The target is a YD repeat-containing protein from Pseudomonadota.

Target sequence: MRAMETKASQSLRYFTTYTGVALPFRLVNPIEEAELANRNTFIRASFDESGALIAFDKIVYGEIELSHRYAYDENGTLVGAEIVMPEEEPVVLRFDGAAAVSET

Starting nanobody sequence, numbered sequentially along the chain: EVQLVESGGGLVQPGGSLTLSCAASGSIYKIFSSAWYRQAPGKKRELVAEILESGTTYYMDSVKGRFTISRDNAKNSVYLQMNSLRAEDTAVYYCAAFQMGSDGKFGFHWGQGTLVTVSS

Modelled complex:
Amino acid sequence: MRAMETKASQSLRYFTTYTGVALPFRLVNPIEEAELANRNTFIRASFDESGALIAFDKIVYGEIELSHRYAYDENGTLVGAEIVMPEEEPVVLRFDGAAAVSET
Amino acid sequence: EVQLVESGGGLVQPGGSLTLSCAASGSIYKIFSSAWYRQAPGKKRELVAEILESGTTYYMDSVKGRFTISRDNAKNSVYLQMNSLRAEDTAVYYCAAFQMGSDGKFGFHWGQGTLVTVSS
């Protein structure tokens, strides 16, 4: 029996920004939590065990300006998303292949 | 339809504690995130804490170390333990969830809210 602690289940990761036209967005330029003190804008994010992006928040001056939450099927295919911006109703999407369709 | 019902709000003195509960009912297949939001009069709604399906948690800076979000998947319930309460924590607290119903449709749902008042 081996008692070994791994880092594979890291809770939060940080990035400077994102890029992409289609969902899920790609997060760009990983940074360490210690670097956040010097930044007005950053991304905080979580990934599942397979490395898929399941959530990110864009933080601007300490407030969340954009949040994405992603849902994947058992094959790792994006099938749903929630998009939240301040003072707006959440937008919920489902995906039929690569195409996003608004849920009602 | 999915319904979220909050409970546990009330009047508490500064430095006190409360536990909020949120029970989800209806035809739920999977919950991808559960969250607590709050809104004080004249202020915008703000995310307080969130727990993802992975177990990852997020907290707003002003509540870190004082509040703890947790869940019980068997009961479809989410909790917010609030310790060291301050007057600025006074608000209506709402639970929310991003989920898929048994019919395969995605939804984002809010509870009705539960009032927390922190006052001497």
């Amino acid at each position: 029996m081996r008692a070994m602690e791994t880092k594979a289940s890291q809770s939060l990761r940080y990035f400077t920004t994102y890029t992409g036209v289609a969902l899920p967005f790609r997060l760009v330029n990983p940074i360490e939590e210690a670097e956040l003190a010097n930044r007005n804008t950053f991304i905080r994010a979580s990934f599942d065990e397979s490395g898929a992006l399941i959530a990110f928040d864009k933080i601007v001056y300490g407030e969340i300006e954009l949040s994405h939450r992603y849902a994947y099927d058992e094959n790792g295919t994006l099938v749903g998303a929630e998009i939240v911006m301040p003072e707006e109703e959440p937008v919920v999407l489902r995906f039929d292949g690569a195409a996003a369709v608004s849920e009602t | 339809e999915v319904q979220l019902v909050e409970s546990g709000g009330g009047l508490v003195q500064p430095g006190g504690s409360l536990t909020l509960s949120c029970a989800a009912s209806g035809s739920i297949y999977k919950i991808f995130s559960s969250a607590w939001y709050r809104q004080a009069p004249g202020k915008k709604r703000e995310l307080v804490a969130e727990i993802l399906e992975s177990g990852t948690t997020y907290y707003m800076d002003s509540v870190k170390g004082r509040f703890t979000i947790s869940r019980d998947n068997a009961k479809n319930s989410v909790y917010l333990q609030m310790n060291s309460l301050r007057a600025e924590d006074t608000a209506v607290y709402y639970c929310a969830a991003f989920q898929m119903g048994s019919d395969g449709k995605f939804g984002f749902h809010w509870g009705q809210g539960t009032l927390v008042t922190v006052s001497s």

All structures and binding effects here are computed rather than measured, and may be mistaken.

## Candidate 1: F108L

In the computational screen, F108L is predicted to weaken binding. F108, in the binder's CDR3 loop, rests against the target's E82 and P90, and with leucine the binder has no reliable placement. A flat ring probably suits this surface better than a branched chain. The starting sequence remains the working design.

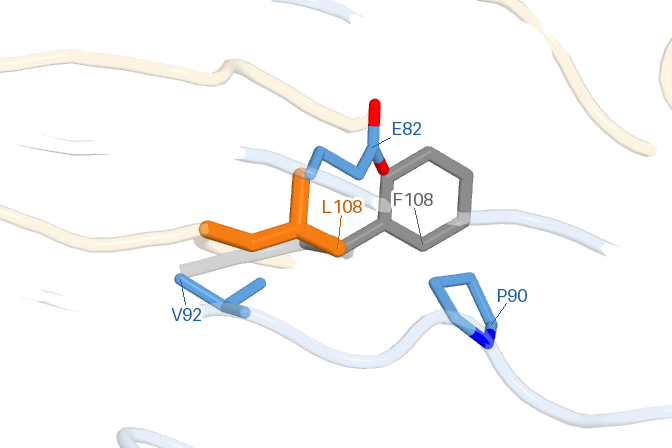
F108L beside target E82, P90 and V92, with the old side chain gray, the new one orange and target residues blue. Throughout, dashed lines are the polar contacts of just the one model drawn; some don't hold up in repeat predictions, and the text doesn't count them.

## Candidate 2: F32V, S33W and K105N

Predicted affinity after F32V, S33W and K105N stands far below that of the working design. In CDR1, F32 packs against target A71 and S33 grazes target R69 and E82, while K105 in CDR3 grazes target E103. The candidate yields no dependable complex. Lost packing at 32 or crowding at 33 could be responsible, but neither is tested alone.

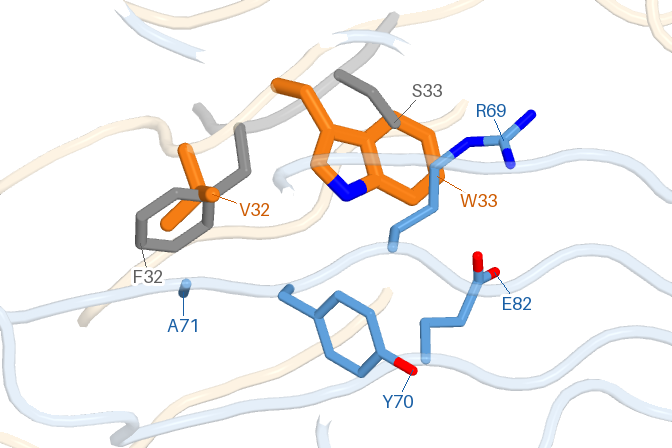
S33W and F32V with target R69, Y70, A71 and E82.

## Candidate 3: L52T

If L52T is made, binding is expected to be much poorer. L52 in CDR2 covers the target's I54 and A55, and with threonine the binder's position becomes uncertain. The shorter, more polar side chain probably cannot cover this hydrophobic patch.

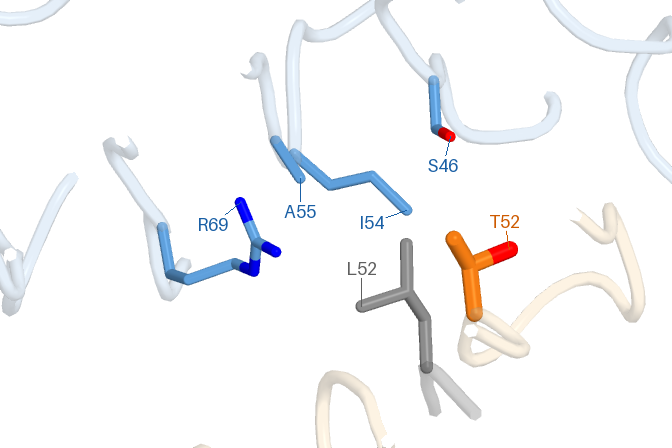
L52T with target S46, I54, A55 and R69.

## Candidate 4: Y58D

Introducing Y58D lowers the binder's predicted affinity. Y58 in CDR2 lies against target R44. Although aspartate might seem a natural partner for arginine, no convincing binding arrangement emerges. One reading is that it gives up packing surface and brings a negative charge near target D57.

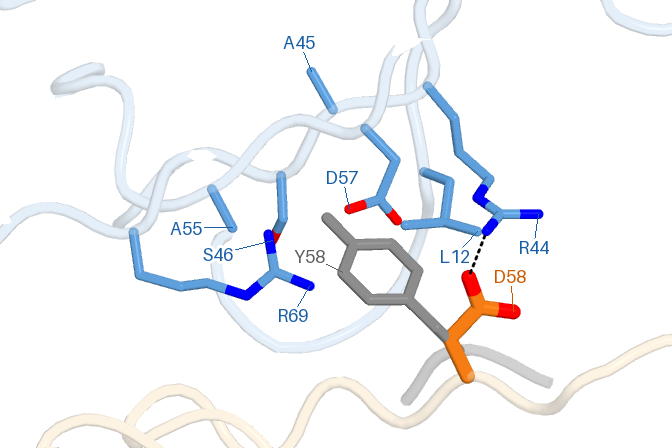
Y58D with target L12, R44, D57 and R69.

## Candidate 5: G107I

With G107I, the nanobody is modelled to bind much less readily. G107 in CDR3 only brushes target V92, and the isoleucine variant cannot be placed with confidence. Glycine takes little room and allows unusual backbone angles, so a bulky replacement may distort the loop between the binder's F106 and F108.

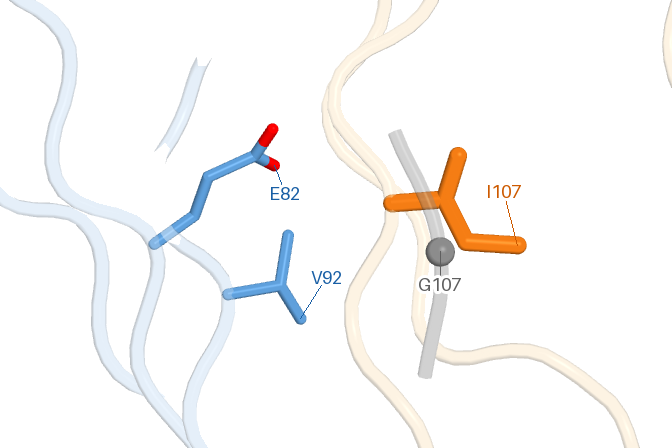
G107I with target E82 and V92.

## Candidate 6: T56S, Q99V and F106L

The computed effect of T56S, Q99V and F106L on binding is a large reduction. F106 in CDR3 sits against target A71, V79, G80, R94 and E103, with a backbone hydrogen bond to E103. T56 in CDR2 skims target S11, L12 and S46, while Q99 in CDR3 has no stable contact. The candidate has no trustworthy bound structure, and the loss cannot be assigned to any one substitution.

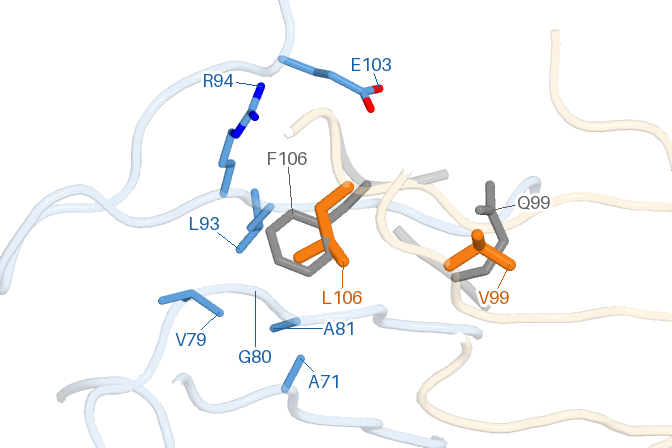
F106L and Q99V with target A71, V79, G80, R94 and E103.

## Candidate 7: E50D

The screen predicts that E50D greatly weakens binding. E50 in CDR2 lies along target R69 and forms a salt bridge with it. Aspartate keeps the charge, yet leaves the binder without a well-defined position. It is one methylene shorter, which suggests that reach matters here.

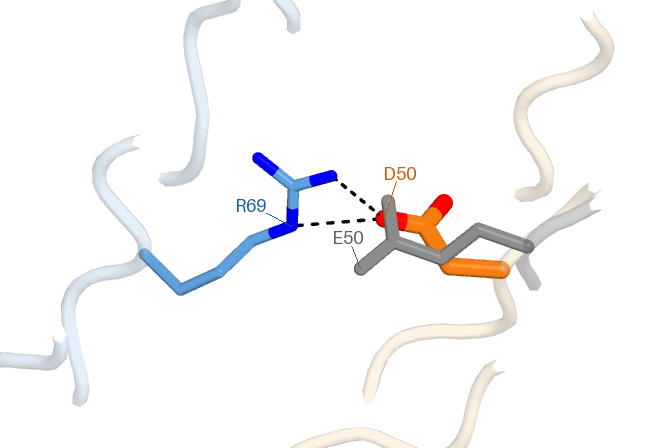
E50D with target R69.

## Candidate 8: S54T

Predicted affinity after S54T stands above that of the working design. Serine at this CDR2 position only brushes target S46 and I54, whereas threonine packs against target D48 and I54. Its added methyl group plausibly fills space while the hydroxyl is retained. Although binder E50 loses its packing against target R69, S54T enters the working design.

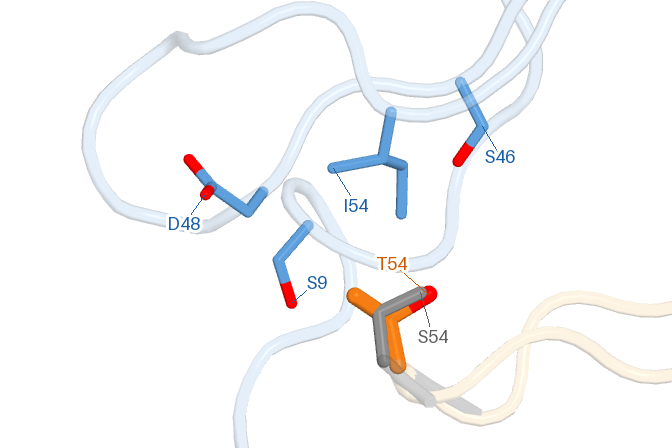
S54T with target S46, D48 and I54.

## Candidate 9: F108H

If F108H is made, binding is expected to be better. Histidine preserves the packing against target E82 and P90 and adds a hydrogen bond to E82. Taken with the leucine result, this suggests that the site favors a flat ring, especially one able to engage the neighboring acid. F108H is carried forward.

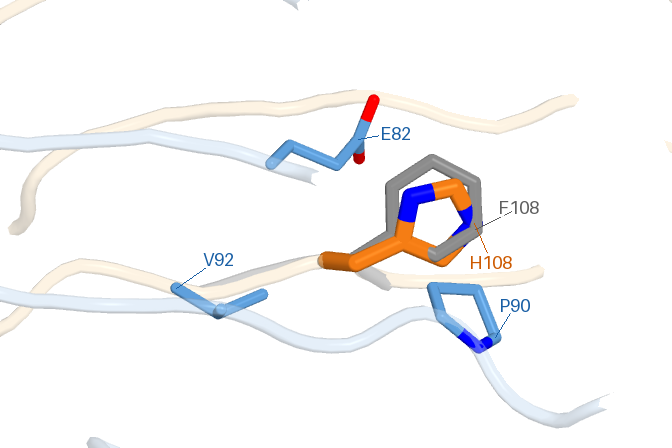
F108H with target E82, P90 and V92.

## Candidate 10: K105R

Introducing K105R keeps predicted affinity about the same. Arginine turns a glancing contact with target E103 into a salt bridge, but binder T56 loses a hydrogen bond to the backbone of target Q10. These changes may offset each other, or the bridge may be worth little. The working design keeps lysine.

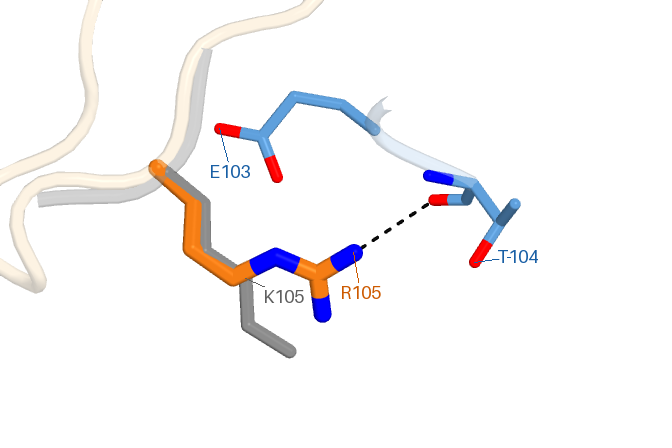
K105R with target E103 and T104.

## Candidate 11: Y58T, Y59R and K105R

With Y58T, Y59R and K105R, the nanobody is modelled to bind more readily. T58 packs against target L12 and R44, as tyrosine does in the working design, and R105 pairs with target E103. Neither residue at CDR2 position 59 has a lasting contact. K105R alone is neutral, which points toward the other substitutions or the combination, but the contacts do not explain the gain. All three are carried forward.

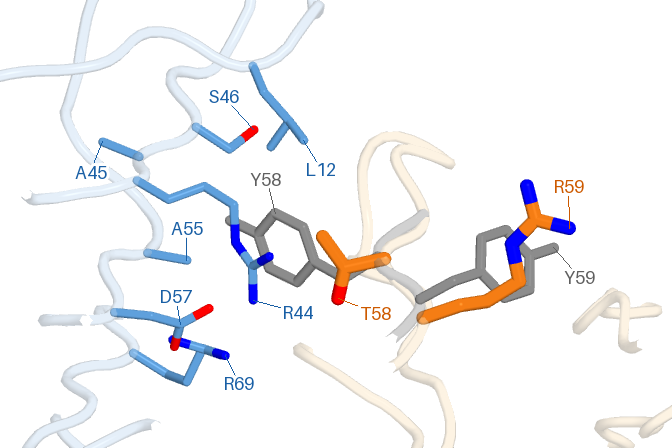
Y58T and Y59R with target L12, R44, D57 and R69.

## Candidate 12: T54D, T58N and R105G

Judged against the working design, the predicted effect of T54D, T58N and R105G is a large reduction in binding. The binder shifts on the target. Its D54 keeps target I54 but trades D48 for Q10 and a backbone hydrogen bond to S9. N58 leaves target L12 and R44 to hydrogen-bond with T6, and G105 loses the salt bridge. Binder L52 moves from target I54 and A55 to R69. The new contacts apparently fail to replace the original packing.

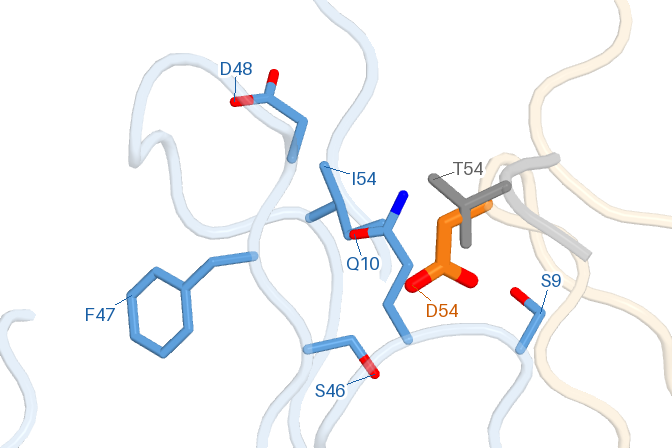
T54D with target S9, Q10, D48 and I54.

## Candidate 13: G55E

In the screen, G55E is predicted to leave binding essentially unchanged. G55 in CDR2 makes no consistent contact, and glutamate only just reaches target S9. The position probably lies at the rim of the interface, with room for a side chain. Glycine is retained.

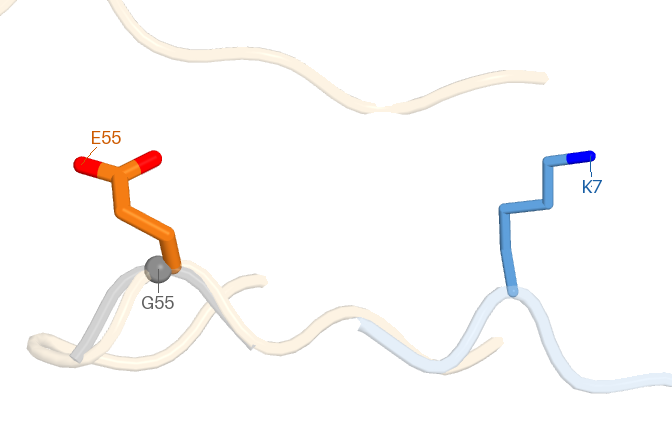
G55E with target K7.

## Candidate 14: F106L

Computed affinity after F106L stands roughly level with that of the working design. Leucine still meets target G80, R94 and E103, but gives up A71, V79 and the backbone hydrogen bond. Binder R105 loses its salt bridge, while binder F98 gains packing against target V92. A smaller hydrophobic residue thus seems sufficient, so F106L alone may not explain candidate 6, although the background differs. F106 stays.

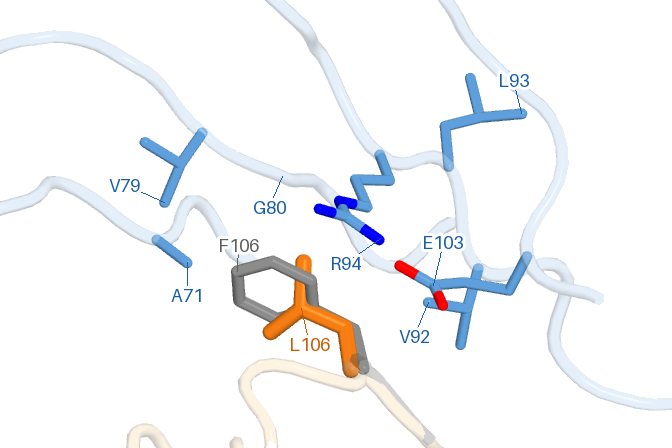
F106L with target A71, V79, G80, R94 and E103.

## Candidate 15: L52R, T58N and R105S

If L52R, T58N and R105S are made, binding is expected to be far poorer. They alter the residues facing target I54 and A55, L12 and R44, and E103, respectively, and no reliable complex results. A charge on the hydrophobic patch is a plausible cause, consistent with L52T, but L52R is not isolated.

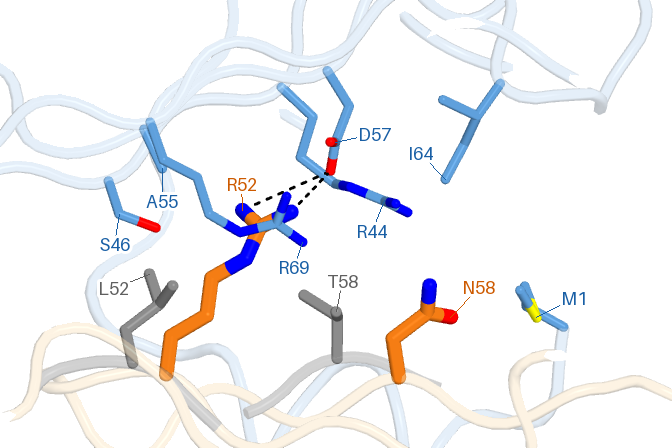
L52R and T58N with target R44, A55, D57 and R69.

## Candidate 16: F32Y, T54D and R105S

Introducing F32Y, T54D and R105S lowers predicted affinity. Y32 keeps the contact with target A71, while S105 only grazes target E103. D54 stays against target I54 and hydrogen-bonds to S46, but no longer packs against D48. Repulsion between the two aspartates may contribute, though the three effects cannot be separated.

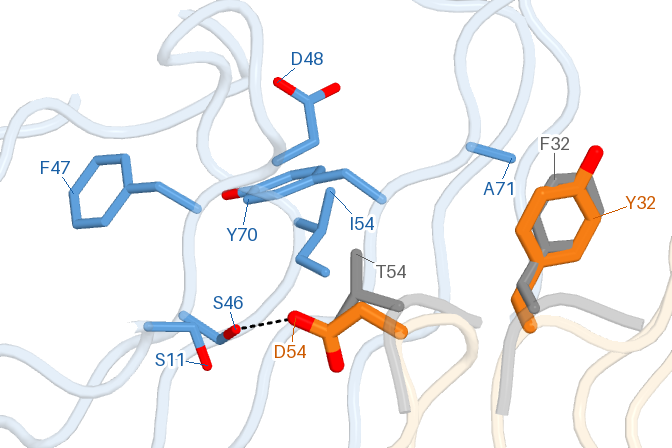
T54D and F32Y with target S46, D48, I54 and A71.

## Candidate 17: R105S

With R105S alone, the nanobody is modelled to bind about as before. The salt bridge to target E103 fades to a light touch, and binder W110 gains packing against target P90. The bridge appears dispensable, which directs suspicion in candidates 15 and 16 toward their other substitutions. The working design keeps R105.

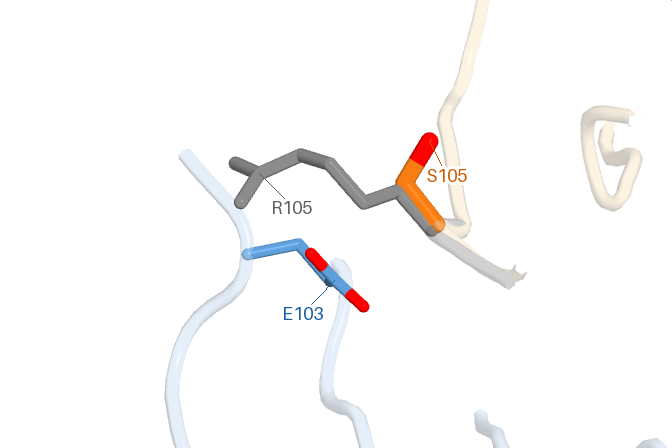
R105S with target E103.

## Candidate 18: L52H, E53Y and F106H

The computed effect of L52H, E53Y and F106H is a sharp reduction in binding. Polar rings replace the hydrophobic groups facing target I54 and A55 and the patch around V79. Tyrosine replaces E53, a CDR2 residue that skims target I54 and Y70. The binder's placement becomes uncertain, as in every candidate that replaces L52, although any of the three could contribute.

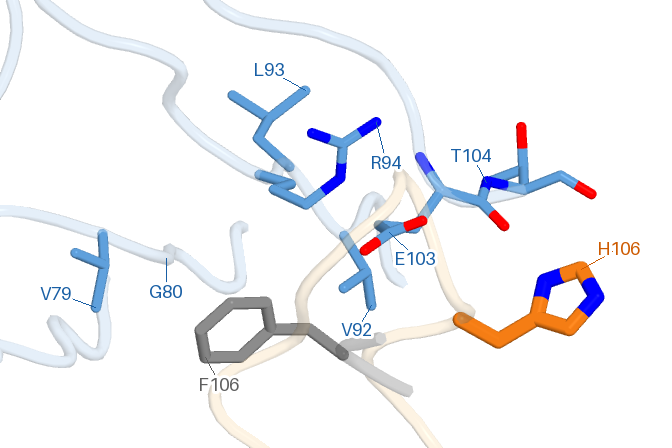
F106H, laid onto the working design's pose, with target V79, G80, R94 and E103.

## Candidate 19: E53S, T54D and R105S

The screen predicts that E53S, T54D and R105S greatly weaken binding. S53 loses the light contacts with target I54 and Y70, D54 keeps target I54 but not D48, and S105 gives up the salt bridge. Binder E50 regains packing against target R69. Since R105S alone is neutral, the CDR2 substitutions are the likelier cause, though these modest contact changes hardly explain so large a loss.

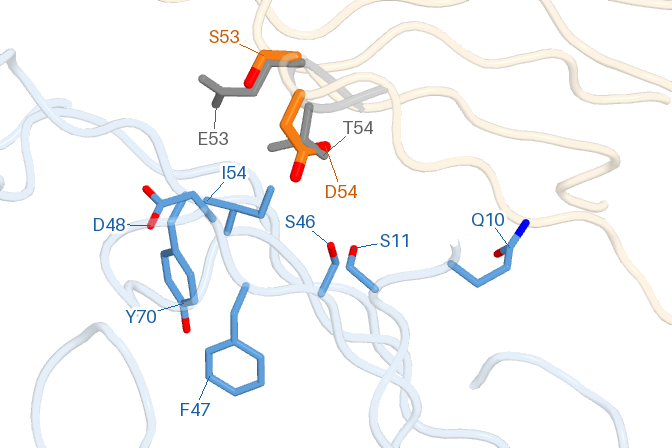
T54D and E53S with target S46, D48, I54 and Y70.

## The final design

The best design is candidate 11, which carries S54T, Y58T, Y59R, K105R and F108H. It is predicted to bind far better than the start, with a confidently modelled interface.

Final sequence: EVQLVESGGGLVQPGGSLTLSCAASGSIYKIFSSAWYRQAPGKKRELVAEILETGTTTRMDSVKGRFTISRDNAKNSVYLQMNSLRAEDTAVYYCAAFQMGSDGRFGHHWGQGTLVTVSS

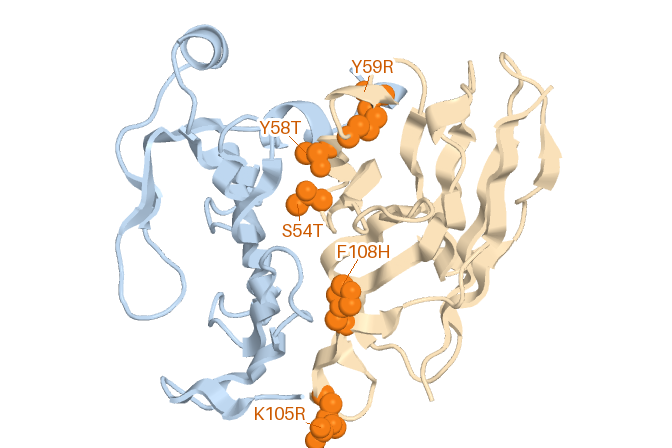
The final complex, with the target pale blue, the binder pale orange and side chains that differ from the start as orange spheres.

In CDR2, the predictions favor glutamate at 50, long enough to reach target R69, and hydrophobic leucine at 52 over target I54 and A55. Threonine is preferred at 54, against target D48 and I54. Threonines at 56 and 58 cover target L12, with T58 also meeting R44, although T58 is supported only in combination.

In CDR3, they favor a hydrogen-bonding ring at 108 against target E82 and P90, glycine at 107, and phenylalanine or leucine at 106. Binder F98 spans target R69, A71, A81 and E82, F32 in CDR1 meets target A71, and framework K44 pairs with target E87, but none of these is tested alone. Binder positions 55 and 105 tolerate the single substitutions tried.

The predictions disfavor shortening the binder's E50, making 52 polar, adding bulk at 107, removing the ring at 108, and placing aspartate at 58 or, on evidence from combinations only, at 54. Overall, they favor preserving close CDR2 packing against the target's strands over adding a salt bridge to its loop residue E103.